This post follows a nanobody designed against one face of a bacterial protein, the Peptidase M23 domain-containing protein. M23 enzymes are typically zinc-dependent peptidases that cut the peptide links in bacterial cell walls. The face is a chemical patchwork. Lys45 brings a positive charge, while Asp88 and Asp109 bring negative ones. Pro46, Pro90 and Pro91 are greasy and rigid, Gly47 offers little beyond its backbone, and His103 and Ile106 add a ring and a small hydrophobic surface. A binder here has to satisfy charge, backbone polarity and hydrophobic contact side by side.

The target: MGKNILQSPTGQGVRVDNMGDGHYGAQRNRNGHTYPHKGVDFLCKPGQSVVSPISGTITRLARPYSKGPYSGCVIENKKIKIKMFYVDVPPQAAGKAVFRGEHIGIAQDISLKYGREMKPHIHMQVERVDPELLLQEGL

The starting nanobody: QVQLQESGGGLVQPGGSLRLSCAASGSISNVKAMGWYRQPPGKQREWVATILSNGKLNYADSVKGRFAISRDNAKNTVYLQMNDLKPEDTAVYYCNAFTRYSTSWGQGTQVTVSS

Predicted starting complex, target first:
């Protein structure tokens, strides 16, 4: 019997709206170039708590764009590395340990960049996973 | 850097109301958001409500329509009006300030909803 390895960072579902499908692998188009979505977009309410999907360390802050107000972080342990965008994480959090489900920051409003048809969400991406983590006891 | 003091907790019957207060002091000009969180017995701390520096409000679904967050800028105080209280609202309630540098927490105030 398996259990969820990751906790939802927002406790809400996956984004699907007129601007796109937030599921992993969904088609994206940027400047005429198509590519698969490399993460999952979890719905959020701007300013809500965003929690860590895993126990680990916030190893750095991260930016989804070269300019602008949007930010995020990388959280990792020996088994898994997660990158998240559209979460405001205070700079002093870099280097700190966190538990799965612990508050790490607040949700930003990406709809302000792309318009109201795109529901606010947190992008979460698995950067690295030990395949043995996916082999649950009792399979 | 930001000091937070909660008050207003107590014992109340189901259906009752309480108003929590959170007074902020210190480096308050750096605050981006203030909010309320709660930790029910034996559970992790969970988000309740946020007021952003631009005045936008958001609530967890479990309290929407029953709780109202507000702010008095002159007093540097954030409030949580809690109406139609239910036994599952029993928790230690924490005030939170999210600044450009860090997160600050109050020490908590107990709310108990029991007949």
């Amino acid at each position: 019997m398996g259990k969820n390895i990751l906790q939802s960072p927002t406790g809400q579902g996956v984004r699907v709206d007129n601007m796109g499908d937030g599921h992993y692998g969904a088609q994206r188009n940027r400047n005429g170039h198509t590519y698969p979505h490399k993460g999952v977009d979890f719905l959020c309410k701007p300013g809500q708590s965003v929690v860590s999907p895993i126990s680990g360390t916030i190893t750095r802050l991260a930016r989804p764009y070269s300019k602008g107000p949007y930010s995020g972080c990388v959280i990792e342990n020996k088994k898994i590395k997660i990158k998240m965008f559209y979460v405001d994480v205070p700079p002093q959090a870099a280097g700190k340990a966190v538990f799965r489900g612990e508050h790490i920051g607040i949700a930003q409003d990406i709809s302000l960049k792309y318009g109201r048809e795109m529901k606010p969400h947190i992008h979460m991406q698995v950067e690295r996973v030990d395949p043995e983590l996916l082999l649950q006891e009792g399979l | 850097q930001v000091q937070l003091q909660e008050s207003g907790g107590g014992l109340v019957q189901p259906g009752g109301s309480l108003r929590l207060s959170c007074a902020a002091s210190g480096s308050i000009s750096n605050v981006k958001a203030m909010g309320w969180y709660r930790q029910p017995p034996g559970k992790q701390r969970e988000w309740v409500a946020t007021i952003l520096s631009n005045g936008k409000l958001n609530y967890a679904d479990s309290v929407k329509g029953r709780f109202a967050i507000s702010r008095d800028n002159a007093k540097n105080t954030v409030y949580l009006q809690m109406n139609d209280l239910k036994p599952e609202d029993t928790a230690v309630y924490y005030c939170n300030a999210f600044t450009r540098y860090s997160t600050s927490w109050g020490q908590g105030t107990q709310v108990t909803v029991s007949s």

Residues are numbered sequentially along each chain as shown, not by an antibody scheme. Every structure and every outcome below was computed, and nothing was measured at the bench.

In the starting model, the binder's CDR1 Lys32 formed a salt bridge with the target's Asp88, and CDR2 Lys56 formed one with Asp109. The binder's framework Asp61 paired with the target's Lys45. CDR2 also held the target's backbone through the side chains of Thr50 (at Gly47) and Asn58 (at Pro46). In CDR3, Phe98 sat against the target's Asp88, Val89, Pro90 and Ile106, and framework Trp47, Tyr37 and Trp105 added aromatic surface.

The first step paired Asn58 to Leu in CDR2 with Tyr101 to Asp in CDR3. Together they are expected to hurt binding badly, so the starting design remained the current lead. Asn58 had rested on the target's Lys45 and hydrogen-bonded to the backbone of Pro46, while Tyr101 made only light contact with Pro90, Pro91 and Gln92. With both swaps, the model could no longer place the binder reliably, so no new contacts can be read. One likely factor is that Leu has no polar group to replace Asn58's hydrogen bond.

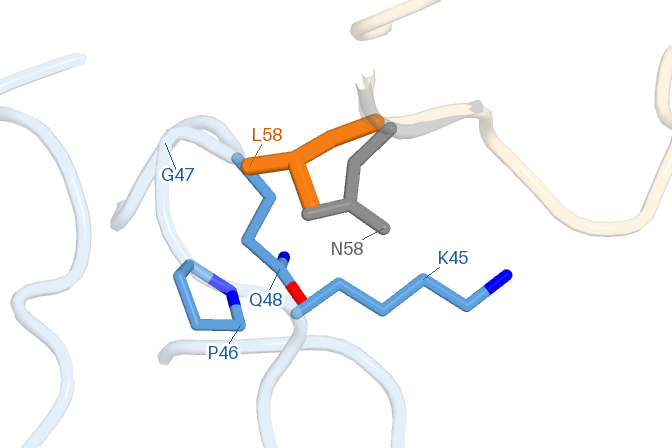
Asn58 to Leu, laid onto the earlier design's pose, near the target's Lys45, Pro46, Gly47 and Gln48; the old side chain is gray, the new one orange and the target's residues blue. Dashes in these pictures mark polar contacts in a single prediction; the text follows the consensus of the predictions, so the two can differ.

The second step joined Leu52 to Ala in CDR2 and Phe98 to Leu in CDR3. The pair came out far behind in the prediction, and neither swap was kept. Leu52 had covered the target's Pro46, and Phe98 had filled the area around Asp88, Val89, Pro90 and Ile106. Again the binder's placement became uncertain. Both replacements give up hydrophobic bulk or an aromatic ring, which may be why, but the step can't say which loss mattered more.

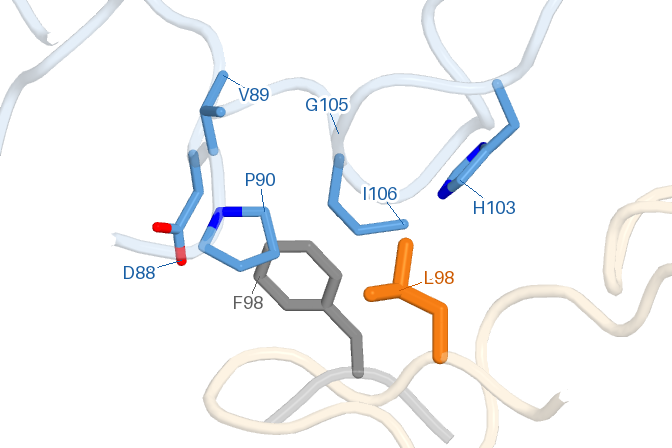
Phe98 to Leu, with the target's Asp88, Val89, Pro90, His103, Gly105 and Ile106.

Next came Lys32 to Tyr in CDR1 with Thr50 to Leu in CDR2. Predicted affinity fell sharply, and the lead stood. Before the change, Lys32 bridged to the target's Asp88, and Thr50's side chain hydrogen-bonded to the backbone of Gly47 while resting against that residue. Afterwards the model gave no dependable arrangement. Tyr carries no positive charge to answer Asp88, and Leu can't form a hydrogen bond, so either swap could plausibly have done the damage.

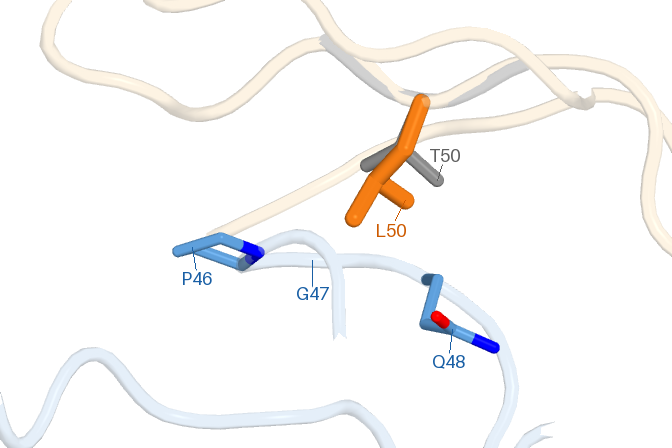
Thr50 to Leu, laid onto the earlier design's pose, with the target's Pro46, Gly47 and Gln48.

Position 50 was changed again, this time Thr50 to Lys, along with Ser102 to Asp in CDR3. The calculation strongly disfavored the combination, which was dropped. Thr50 still had its bond to the target's Gly47 backbone in the lead, and Ser102 only brushed Pro90 and Gln92. The variant's pose was too uncertain to interpret. Lys is much longer than Thr, and that extra size may be hard to fit beside Gly47, though the Asp at 102 can't be ruled out as the cause.

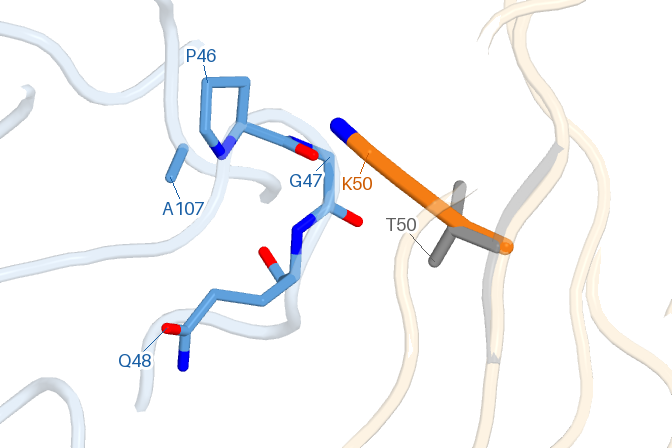
Thr50 to Lys, laid onto the earlier design's pose, with the target's Pro46, Gly47, Gln48 and Ala107.

The fifth step combined Asn30 to Ser in CDR1 with Tyr101 to Trp in CDR3. This pair came out ahead in the prediction and became the current lead. Residue 30 had no lasting contact with the target either before or after. Position 101 did change: where Tyr had made light contact, Trp lay against the target's Pro91, and its backbone hydrogen-bonded with the backbone of Gln92. Trp's larger aromatic surface probably suits a proline-rich patch, although the two swaps were never tested apart.

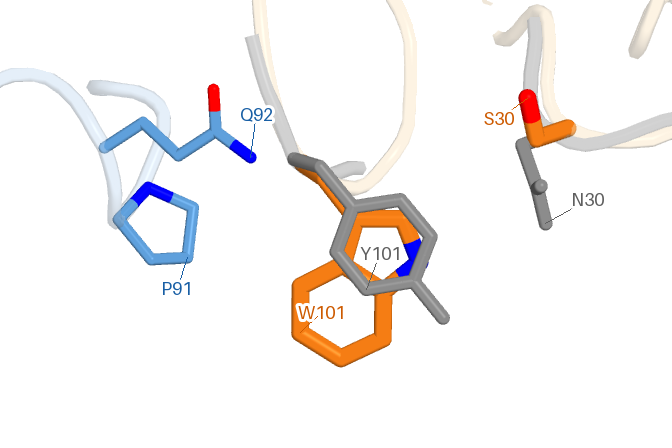
Tyr101 to Trp and Asn30 to Ser, with the target's Pro91 and Gln92.

From that lead, Ile28 to Thr in CDR1 was tried with Ser102 to Gly in CDR3. The result is expected to hurt binding badly, so both were discarded. Residue 28 made no steady contact in either version, and residue 102 went from brushing the target's Pro90 and Gln92 to brushing Pro90 alone. Contacts also vanished at unchanged binder residues: Tyr37 with the target's His103, Gln44 with the backbone of Arg100, and Trp47 with Ser49. The local contacts of the two swaps don't explain so broad a loss.

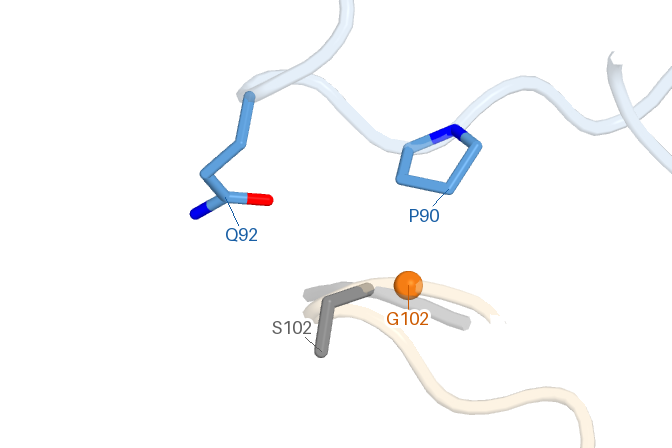
Ser102 to Gly, with the target's Pro90 and Gln92.

Ala33 to Leu in CDR1 and Lys56 to Asn in CDR2 followed. Predicted affinity dropped steeply, and the lead was unchanged. Ala33 had sat lightly near the target's Ile106, and Lys56 had held its salt bridge with Asp109. The new pose couldn't be trusted. Asn has no charge with which to keep that bridge, a reasonable suspect, but the bulkier Leu33 may have contributed too.

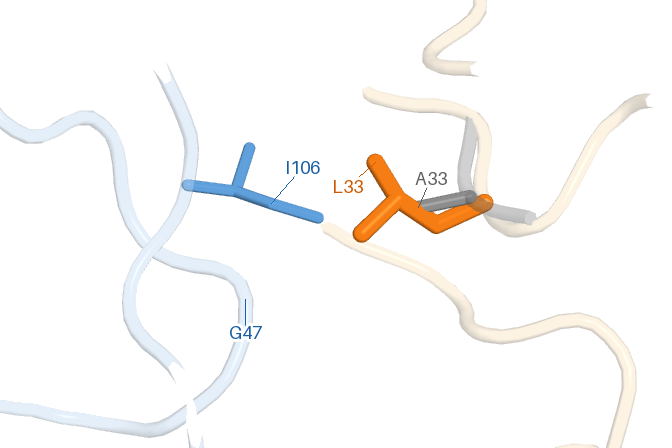
Ala33 to Leu, laid onto the earlier design's pose, with the target's Gly47 and Ile106.

Two CDR3 swaps came next, Phe98 to Tyr and Ser102 to Trp. The calculation disfavored them by a wide margin, and neither was carried forward. In the lead, Phe98 touched the target's Asp88, Val89, Pro90, Gly105 and Ile106, while Ser102 had only glancing contact with Pro90 and Gln92. The variant had no reliable placement. Tyr adds a polar hydroxyl to a side chain in a largely hydrophobic setting, and Trp is far larger than Ser; the step doesn't separate the two.

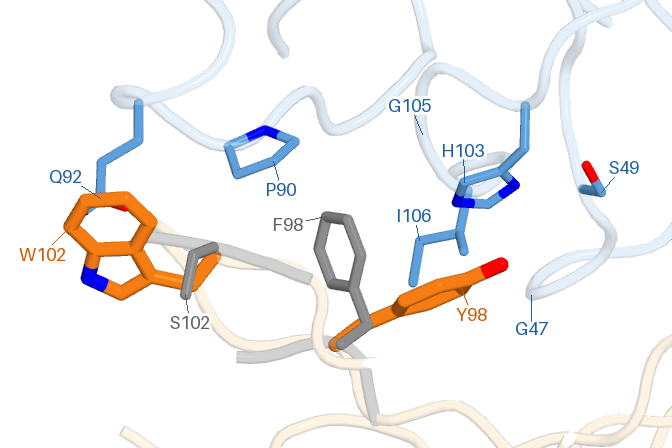
Phe98 to Tyr and Ser102 to Trp, laid onto the earlier design's pose, with the target's Gly47, Ser49, Pro90, Gln92, His103, Gly105 and Ile106.

The following step returned Trp101 to Tyr and changed Ser102 to Phe. It landed far behind the lead and was set aside. Trp101 had been lying on the target's Pro91 and pairing backbone to backbone with Gln92; with the swaps, the modelled interface lost its definition. Tyr offers less aromatic surface than Trp, which may have weakened this edge, but the Phe beside it leaves the cause open.

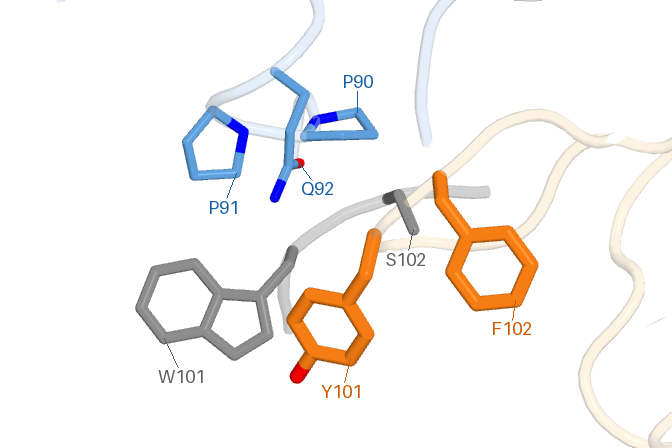
Trp101 to Tyr and Ser102 to Phe, with the target's Pro90, Pro91 and Gln92.

Lys32 to Arg and Trp101 to Phe were then tried together. This, too, is expected to hurt badly, and the lead kept Lys32 and Trp101. Lys32 had been bridging to the target's Asp88, and Trp101 had its contacts with Pro91 and Gln92. No trustworthy pose emerged. Arg keeps the positive charge, so charge alone can't account for the drop; the smaller ring at 101 is one possible reason.

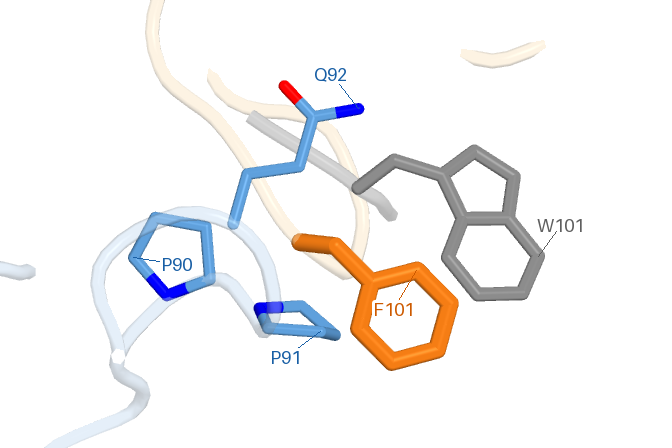
Trp101 to Phe, laid onto the earlier design's pose, with the target's Pro90, Pro91 and Gln92.

Position 98 came up again in the next step, as Phe98 to His, together with Ser102 to Gly. The calculation favored this pair, and both swaps entered the current lead. His98 gained a hydrogen bond to the target's Asp88 and stayed against Asp88, Pro90 and Ile106, while giving up Phe's contacts with Val89 and Gly105. Gly102 still only grazed Pro90 and Gln92. His is both aromatic and polar, which plausibly suits a spot where an acid sits beside hydrophobic residues.

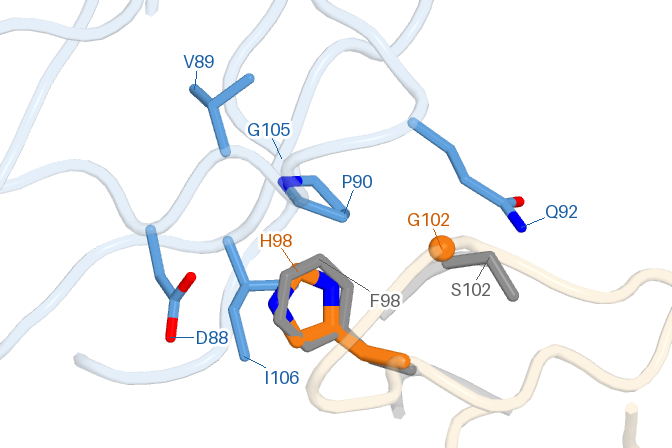
Phe98 to His and Ser102 to Gly, with the target's Asp88, Val89, Pro90, Gln92, Gly105 and Ile106.

Gly102 to Tyr was then made alone. Predicted affinity rose, and Tyr102 joined the lead. Where Gly had offered the target's Pro90 and Gln92 almost nothing, Tyr settled against Gln92. As a single swap, it can take the credit: a large side chain probably gave this edge of CDR3 surface that Gly lacks.

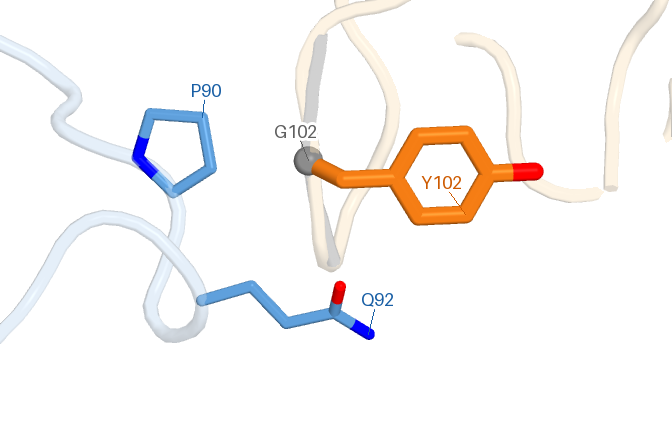
Gly102 to Tyr, with the target's Pro90 and Gln92.

Another single swap put Arg in place of Asn58 in CDR2. It came out far behind in the prediction, so Asn58 stayed. Arg58 kept the hydrogen bond to the backbone of the target's Pro46 but lost Asn's contact with Lys45. Placing one positive charge near another is a likely problem here, and the retained hydrogen bond evidently wasn't enough.

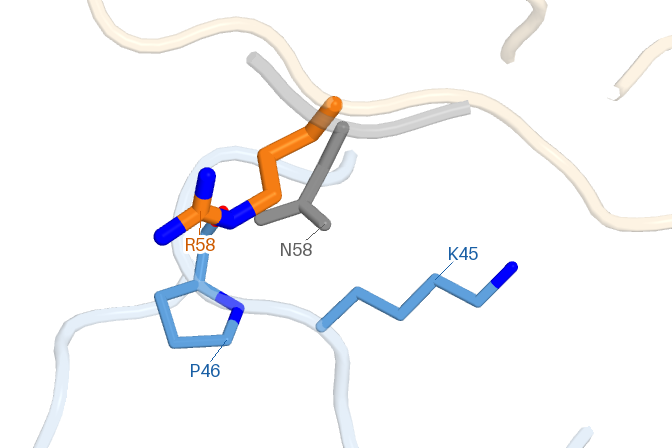
Asn58 to Arg, with the target's Lys45 and Pro46.

Tyr59 to Asp in CDR2 and Thr103 to Glu in CDR3 were tested as a pair. The prediction barely moved, and the lead was left as it was. Residue 59 kept its hydrogen bond to the target's Lys45, which comes from the binder's backbone and so survived the new side chain. Glu103 improved on Thr's faint contact, resting on the target's Pro90 and His103 and hydrogen-bonding to His103. Meanwhile the binder's Lys64 came close to the target's Lys45, and that like-charge contact may have offset the gain.

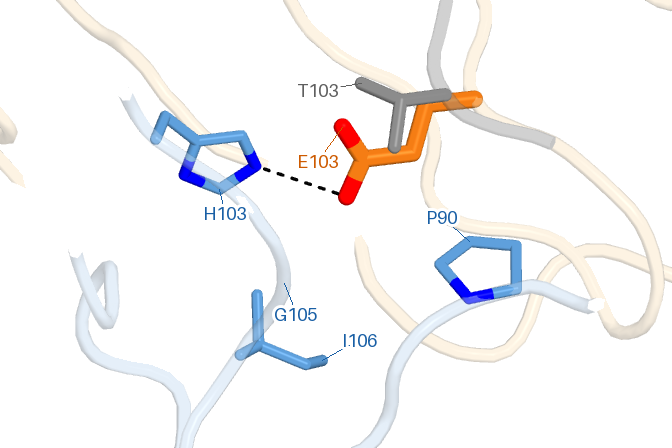
Thr103 to Glu, with the target's Pro90, His103, Gly105 and Ile106.

Leu57 to Ile in CDR2 made no real difference to the prediction either, and Leu57 was retained. Neither side chain had a lasting contact with the target, and the two are alike in size and greasiness, so a flat result is unsurprising.

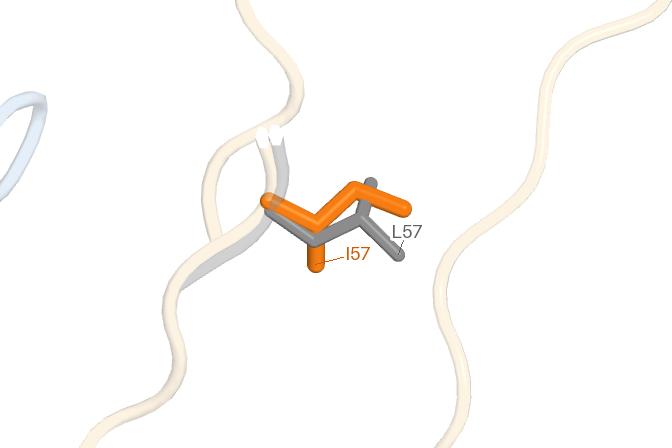
Leu57 to Ile, where no target residue is close enough to be drawn.

The overall best was therefore the design that gained Tyr102, carrying Ser30, His98, Trp101 and Tyr102 relative to the start. Its predicted affinity is far better than the starting design's, and its modelled interface is well defined.

The leading nanobody: QVQLQESGGGLVQPGGSLRLSCAASGSISSVKAMGWYRQPPGKQREWVATILSNGKLNYADSVKGRFAISRDNAKNTVYLQMNDLKPEDTAVYYCNAHTRWYTSWGQGTQVTVSS

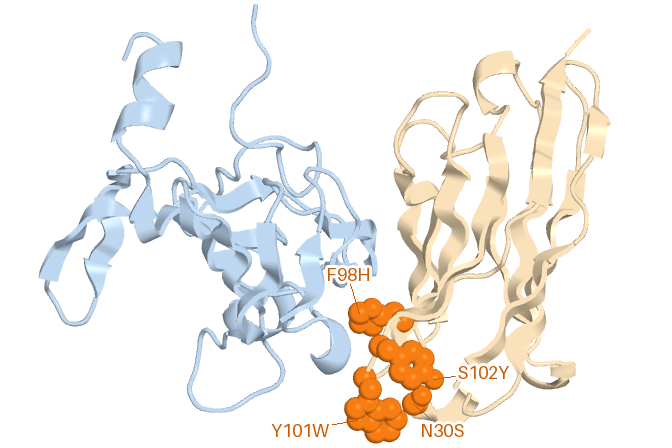
The whole complex, with the target in pale blue, the binder in pale orange and the side chains that differ from the start as orange spheres.

What does this target want from a binder? The predictions favor a CDR3 that covers the edge formed by the target's Asp88, Pro90 and Gln92. Position 98 seems to need an aromatic side chain that can also be polar toward Asp88: His did well, while Leu and Tyr appeared only in failing pairs. Trp is the favored choice at 101, since Tyr, Phe and Asp all came up in pairs that fell far behind. At 102, Tyr is the best supported, having gained on its own beside His98. Trp and Phe there fared badly in other pairings, so bulk alone is no guarantee.

In CDR2, the clearest lesson is to keep Asn58: Arg failed alone, and Leu failed in a pair. Thr50, small and able to hydrogen-bond to the Gly47 backbone, also looks worth keeping, as does Lys56 opposite Asp109, though both were tested only in company. The same doubt applies to Lys32 opposite Asp88, where even Arg was part of a losing pair. What to avoid is extra positive charge near the target's Lys45, and spending effort on positions such as 57 that don't reach the target.